# Editing a nanobody against a mycobacterial protein

The target is a pyridoxamine 5'-phosphate oxidase N-terminal domain-containing protein from Mycobacteriaceae.

Target sequence: MGANLPVPTFDEVCAAKYVLLTTYTKDGRAKPAAVWAAPEDGELLVWTETTSWKVRRIRNTPRVSLAICDVRGKVRSGEIEGTARVLDTEGTQRARAAITRKYGLLGWVLVKASVVRRGSSGTIGLAVTA

Starting nanobody, numbered sequentially along the chain: QVQLQESGGGLVQAGGSLRLSCAASGRTFGIIAMGWFRQAPGKEREFVATIIWADGSTYYTDSVKGRFTISRDNAKNTVYLQMNSLKPDDTAVYYCAAIKLLGPSIDAGNYLQYWGQGTQVTVSS

This is the structural model for those sequences.
Amino acid sequence: MGANLPVPTFDEVCAAKYVLLTTYTKDGRAKPAAVWAAPEDGELLVWTETTSWKVRRIRNTPRVSLAICDVRGKVRSGEIEGTARVLDTEGTQRARAAITRKYGLLGWVLVKASVVRRGSSGTIGLAVTA
Amino acid sequence: QVQLQESGGGLVQAGGSLRLSCAASGRTFGIIAMGWFRQAPGKEREFVATIIWADGSTYYTDSVKGRFTISRDNAKNTVYLQMNSLKPDDTAVYYCAAIKLLGPSIDAGNYLQYWGQGTQVTVSS
Repeated sequence: MGANLPVPTFDEVCAAKYVLLTTYTKDGRAKPAAVWAAPEDGELLVWTETTSWKVRRIRNTPRVSLAICDVRGKVRSGEIEGTARVLDTEGTQRARAAITRKYGLLGWVLVKASVVRRGSSGTIGLAVTA
Repeated sequence: QVQLQESGGGLVQAGGSLRLSCAASGRTFGIIAMGWFRQAPGKEREFVATIIWADGSTYYTDSVKGRFTISRDNAKNTVYLQMNSLKPDDTAVYYCAAIKLLGPSIDAGNYLQYWGQGTQVTVSS
């Protein structure tokens, strides 16, 4: 955690290239990850593997924390609290589209390759509000 | 650290052909895809073509399908864009891009993007 760094607004987190999403175990242990994230309609949309532990944690404990980070997950800001939910099929398509628009070639390649390799159900979107 | 150097741009008459090259150098281990974007004056940068390094799969934007071919030379870490049947609407600065994998998961912390400086393609009518 970046205890001495300024706490960002939600809008500043949404504008950042990389976001550190912290999910929590049932007993409260923090599990941070640098994630693909893009803003849409007042929410931060995250795209990840359907079977990842962060998805399982969010289903159990929807409270999350957000920070700005570099690509390797080194914090560049303080944390804000948010609430995450797992998206349905339509919401996951919106997350993929948002990721493609934000991340250019990498976003486009990742989304297309993932659908071919994993099928449409192998990755999933999350929506985070603060 | 990856450096991308484009070459092969220039002026060509409509209906003509050009071949662009992009050589990757530096710490190139882990590149998983390379590709091309273009930007015409007053327009946003748009995707043109990409090749997936592991299996050679290619993808094209609709406006260039059948006219442009992306290919690679694995030994030289180089991609090519063969542009045939060129139209004035293909006039743009063409940018090479590469995606490098840093680790095993698909999460954002495992990828970087690199861009070249661009090469001008001008197609006269």

All structures and binding effects here are computer predictions, not measurements.

## The CDR3 loop and CDR2

Is changing the binder's aspartate 107 to leucine predicted to weaken binding? Yes, and the starting design remains the current lead. Asp107, in CDR3, forms a salt bridge with the target's Lys54 and a hydrogen bond with Thr48, despite lying near the negative Glu49. Leucine's side chain can make neither, which may be why no reliable pose emerges.

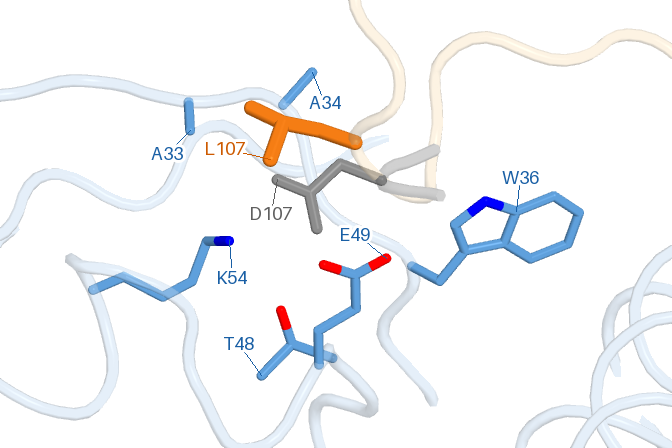
Aspartate 107 to leucine near the target's Thr48, Glu49 and Lys54, with the old side chain gray, the new one orange and target residues blue. In every panel, a dashed line is a polar contact in that particular model; a bond that most other predictions lack is treated as absent in the text.

Would tyrosine 59 to phenylalanine, in CDR2, be preferred over the current lead? No, the predictions are comparable, so tyrosine stays. Both rings rest against the target's Trp108, suggesting that the hydroxyl adds little.

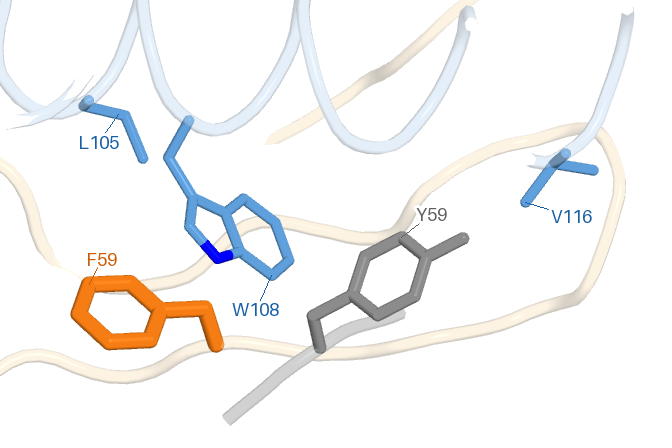
Tyrosine 59 to phenylalanine beside the target's Leu105 and Trp108.

Does aspartate 107 to tryptophan raise, lower or preserve predicted binding? It lowers it sharply, and the complex cannot be modelled with confidence. Like leucine, tryptophan removes the charge that pairs with the target's Lys54, and its bulk probably suits this polar spot even less.

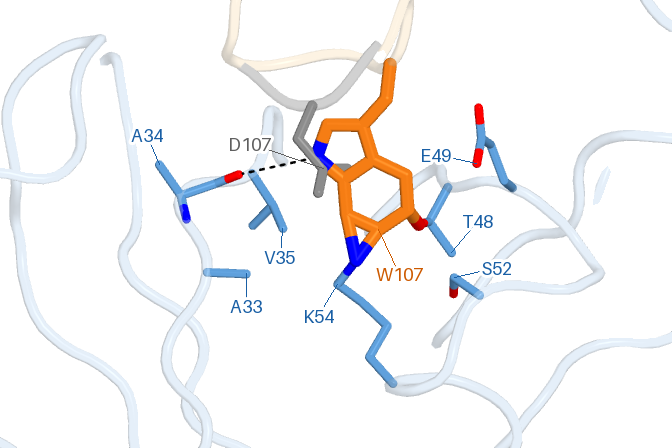
Aspartate 107 to tryptophan near the target's Thr48, Glu49 and Lys54.

What impact does glycine 109 to phenylalanine, in CDR3, have on binding? A negligible one, by prediction, so glycine stays. Glycine only grazes the target's Ala34, Val71 and Arg72, while the ring packs against them. However, the binder's Ala108 loses its backbone hydrogen bond to Ala34 and its contact with Val35, so gains and losses may cancel.

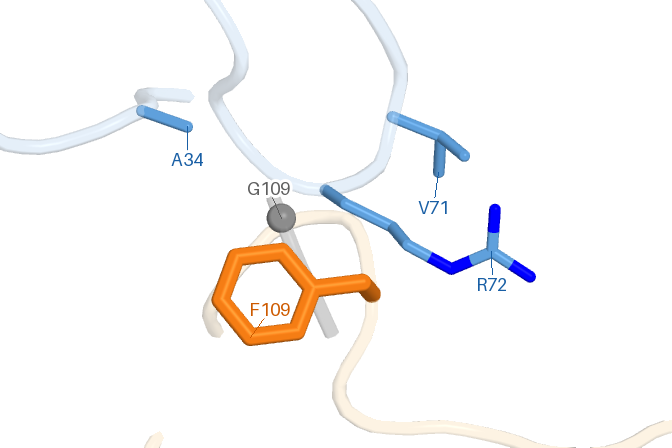
Glycine 109 to phenylalanine beside the target's Ala34, Val71 and Arg72.

Is glycine 109 to lysine harmful? Yes, binding is expected to weaken. Glycine's light contacts give way to an uncertain pose. A long, positive side chain near the target's Arg72 could be unfavorable, though there is no dependable structure to confirm this.

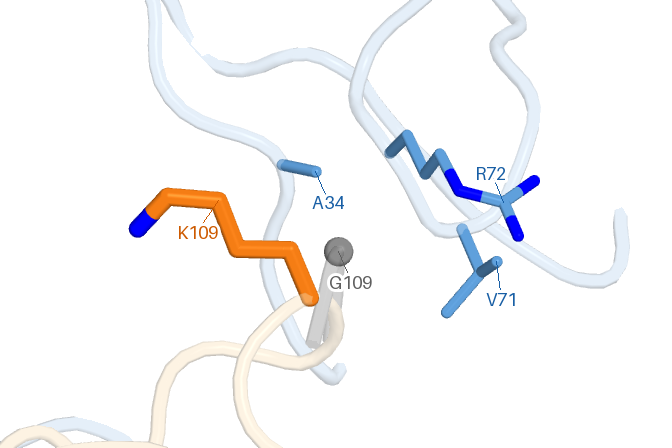
Glycine 109 to lysine near the target's Val71 and Arg72.

## Around the target's Arg117 and Arg72

Does proline 104 to aspartate, in CDR3, make a weaker binder? No, it is predicted to bind better and becomes the current lead. Proline has no consistent target contact. Aspartate forms a salt bridge with the target's Arg117 and a backbone hydrogen bond with Arg118, so its negative charge appears to complement this positive stretch of helix.

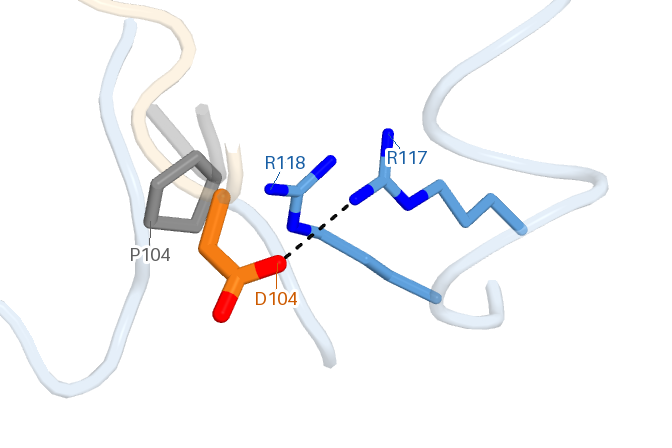
Proline 104 to aspartate by the target's Arg117 and Arg118, with the old binder overlaid on the new pose.

Would leucine 101 to arginine engage the target better? No, the prediction favors the current lead, which now carries Asp104. In CDR3, Leu101 just brushes the target's Leu110, whereas arginine lies against Arg117, where like charges probably repel. The binder's Tyr111 gains contact with Leu110 but loses its hydrogen bond to Tyr18, and the binder's Ile32 and Ile52 both let go of the target's Ala113.

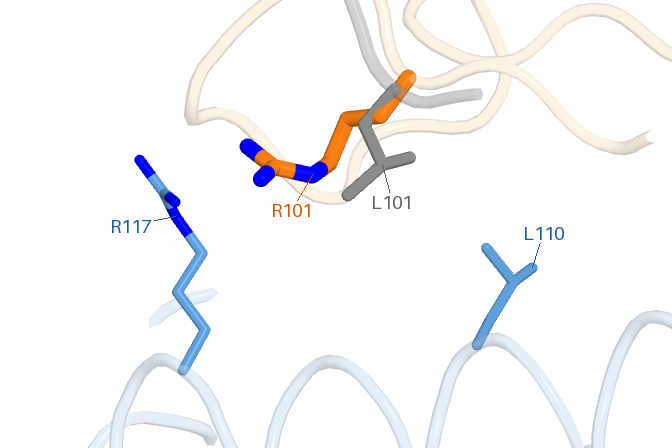
Leucine 101 to arginine near the target's Leu110 and Arg117.

Does binding rise, fall or hold with glycine 109 to methionine? It is predicted to fall. In the current lead, glycine makes a backbone hydrogen bond with the target's Arg72, which methionine trades for packing. The binder's Asp107 also loses its bond to Thr48, and Ala108 its contact with Val35. As with phenylalanine, added bulk seems to unsettle the neighbors, this time apparently without enough compensation.

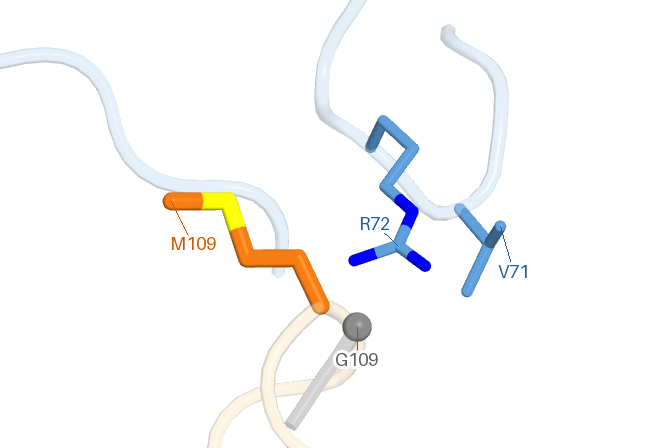
Glycine 109 to methionine beside the target's Val71 and Arg72.

## CDR2 and the base of CDR3

How does threonine 58 to alanine affect binding? Hardly at all in the model, and the edit is not kept. Neither version of this CDR2 residue steadily touches the target. The binder's Ile32 loses contact with the target's Val109, at no evident cost.

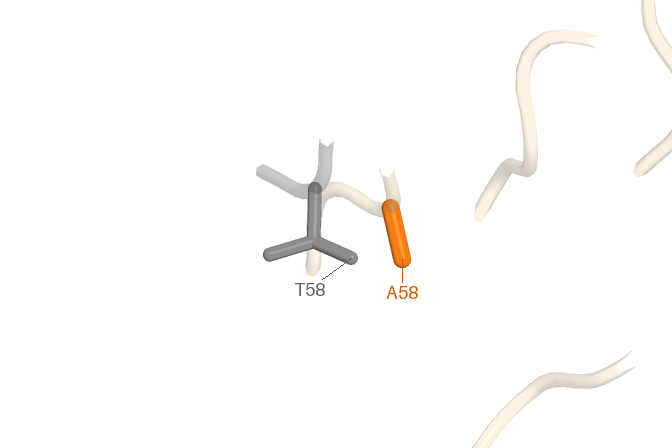
Threonine 58 to alanine, with no target residue close enough to draw.

Is aspartate 55 to tryptophan damaging? Yes, predicted binding is far worse. Asp55, in CDR2, forms a salt bridge with the target's Lys112 and sits against Val116. With tryptophan there is no convincing pose, plausibly because a large neutral ring replaces the lysine's charge partner.

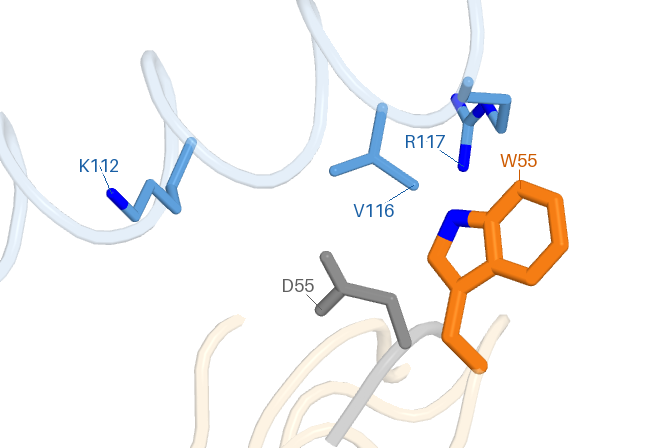
Aspartate 55 to tryptophan near the target's Lys112, Val116 and Arg117.

Does glutamine 113 to arginine, at the base of CDR3, leave the binder worse off? No, it improves predicted binding and joins Asp104 in the current lead. Neither side chain holds a steady target contact in this comparison, and the binder's Tyr111 loses its hydrogen bond to the target's Tyr18. The contacts do not explain the gain.

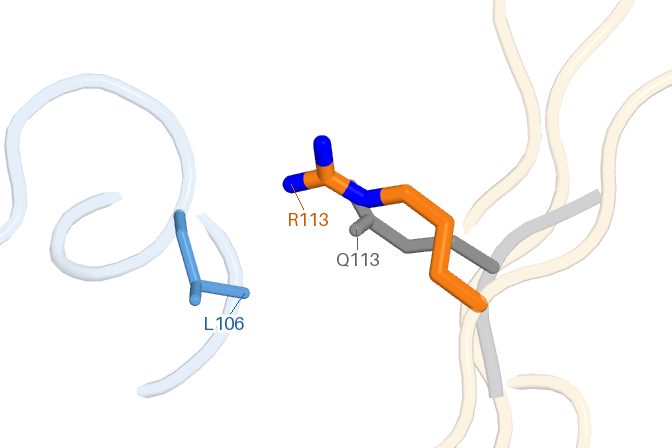
Glutamine 113 to arginine near the target's Leu106.

Would arginine 113 to valine be the better choice? No, neither is predicted to outperform the other, so arginine stays. Valine also has no lasting target contact, although the binder's Ile106 picks up the target's Thr123. The tie suggests that the earlier gain does not require a positive charge.

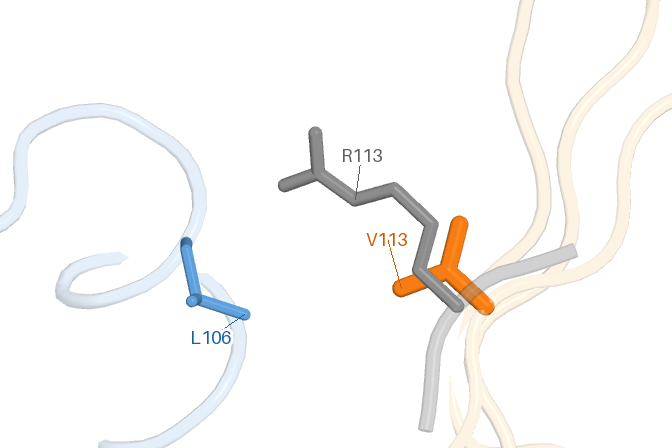
Arginine 113 to valine near the target's Leu106.

Does isoleucine 52 to phenylalanine increase, decrease or maintain binding? It greatly decreases it in the model. Ile52, in CDR2, nestles against the target's helical Trp108, Val109, Lys112 and Ala113. Phenylalanine misses Val109, while the binder's Ile32 loses Ala113 and Asp55 loses Val116. The larger ring probably disturbs a close fit along the helix.

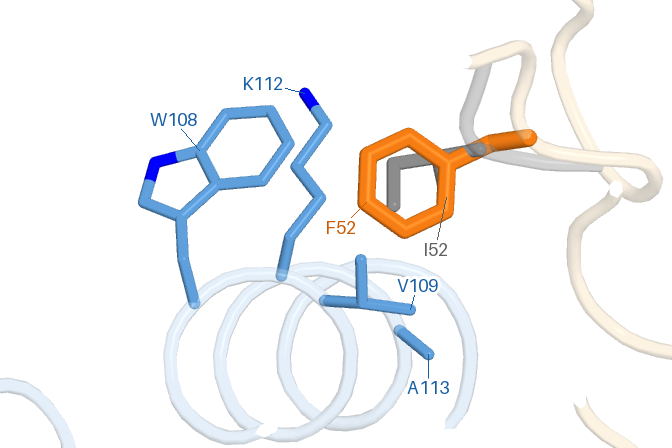
Isoleucine 52 to phenylalanine against the target's Trp108, Val109, Lys112 and Ala113.

What does arginine 113 to isoleucine do to binding? Very little, according to the prediction, and arginine is retained. As with valine, the position makes no stable target contact, and the binder's Ile106 gains the target's Thr123. Quite different side chains seem acceptable here.

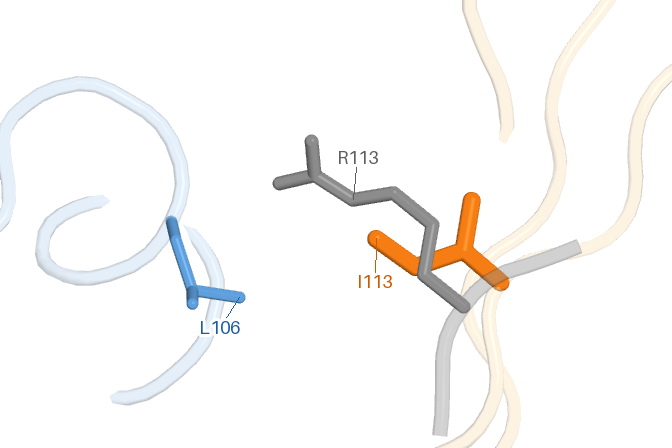
Arginine 113 to isoleucine near the target's Leu106.

## CDR1 and the CDR3 loop

Is alanine 33 to leucine, in CDR1, detrimental? Yes, computed binding drops steeply. Alanine skims the target's Val109, and leucine presses against it. The binder's Thr50 also gains Val109, its Ser105 bonds to Glu49, and its Ile106 reaches Arg118. But the binder's Ile32 loses Val109 and Ala113, and Ile52 loses Trp108. The extra volume seems to displace packing that matters more than what it adds.

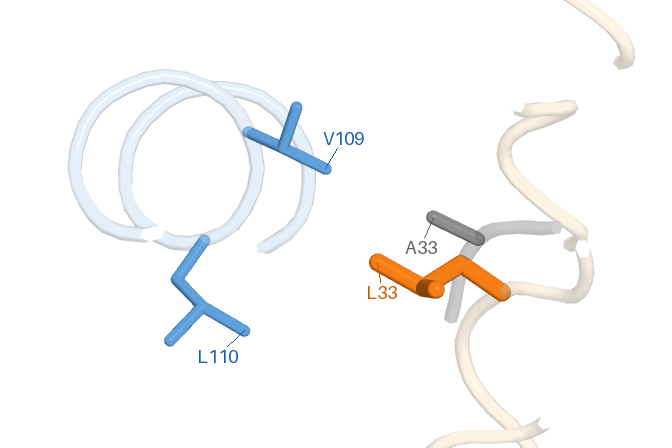
Alanine 33 to leucine beside the target's Val109 and Leu110.

Is alanine 108 to proline, in CDR3, a step down from the current lead? No, predicted binding improves, and the edit is kept. Proline retains alanine's packing against the target's Tyr18, Ala34, Val35 and Trp36, but the backbone hydrogen bond to Ala34 disappears. The binder's Tyr111 shifts from the target's Leu106 to Leu110, and Ile32 loses Val109. These contacts offer no clear explanation, though proline may stiffen the loop in a useful shape.

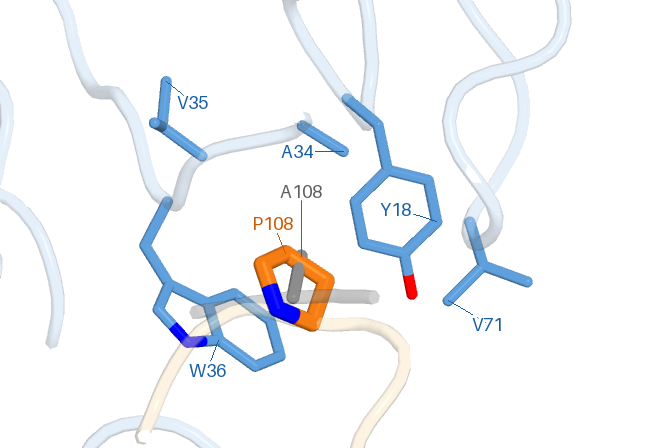
Alanine 108 to proline among the target's Tyr18, Ala34, Val35 and Trp36.

## The whole interface

The best design carries Asp104, Pro108 and Arg113, and is predicted to bind far better than the starting nanobody, with a confidently modelled interface.

Final sequence: QVQLQESGGGLVQAGGSLRLSCAASGRTFGIIAMGWFRQAPGKEREFVATIIWADGSTYYTDSVKGRFTISRDNAKNTVYLQMNSLKPDDTAVYYCAAIKLLGDSIDPGNYLRYWGQGTQVTVSS

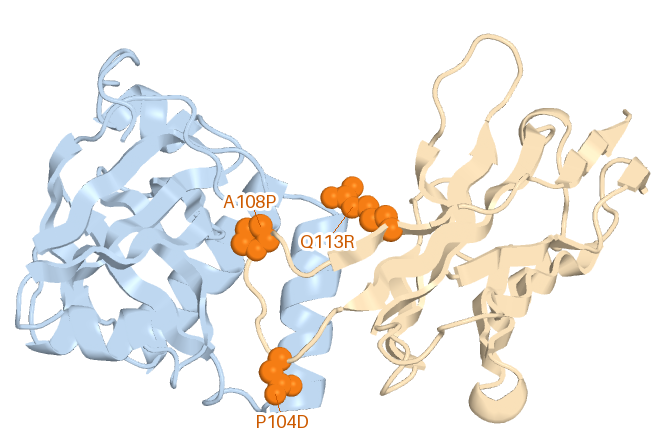
The final complex, with the target pale blue, the binder pale orange and the side chains that differ from the start as orange spheres.

The predictions favor a binder that meets the target's positive side chains with negative ones. The binder's Asp55 pairs with Lys112, Asp104 with Arg117, and Asp107 with Lys54. Large hydrophobic replacements at 55 or 107 are best avoided, as is arginine at 101, close to the target's Arg117.

Along the target's helix, the preference is for hydrophobic packing of the right size. The binder's Ile52 and Ile32 lie against it, Phe47 covers the target's Leu105, and either tyrosine or phenylalanine at 59 suits its Trp108. Enlarging the binder's Ile52 or Ala33 carries a heavy predicted cost.

Around the target's Trp36, the models favor the binder's Pro108, flanked by Ile106 and Tyr111. Glycine is the safe choice at binder position 109, where its backbone bonds to the target's Val71 in the final design; phenylalanine is tolerated there, but lysine and methionine are not. Binder position 58 accepts alanine, and at 113 arginine, valine and isoleucine are expected to serve about equally well.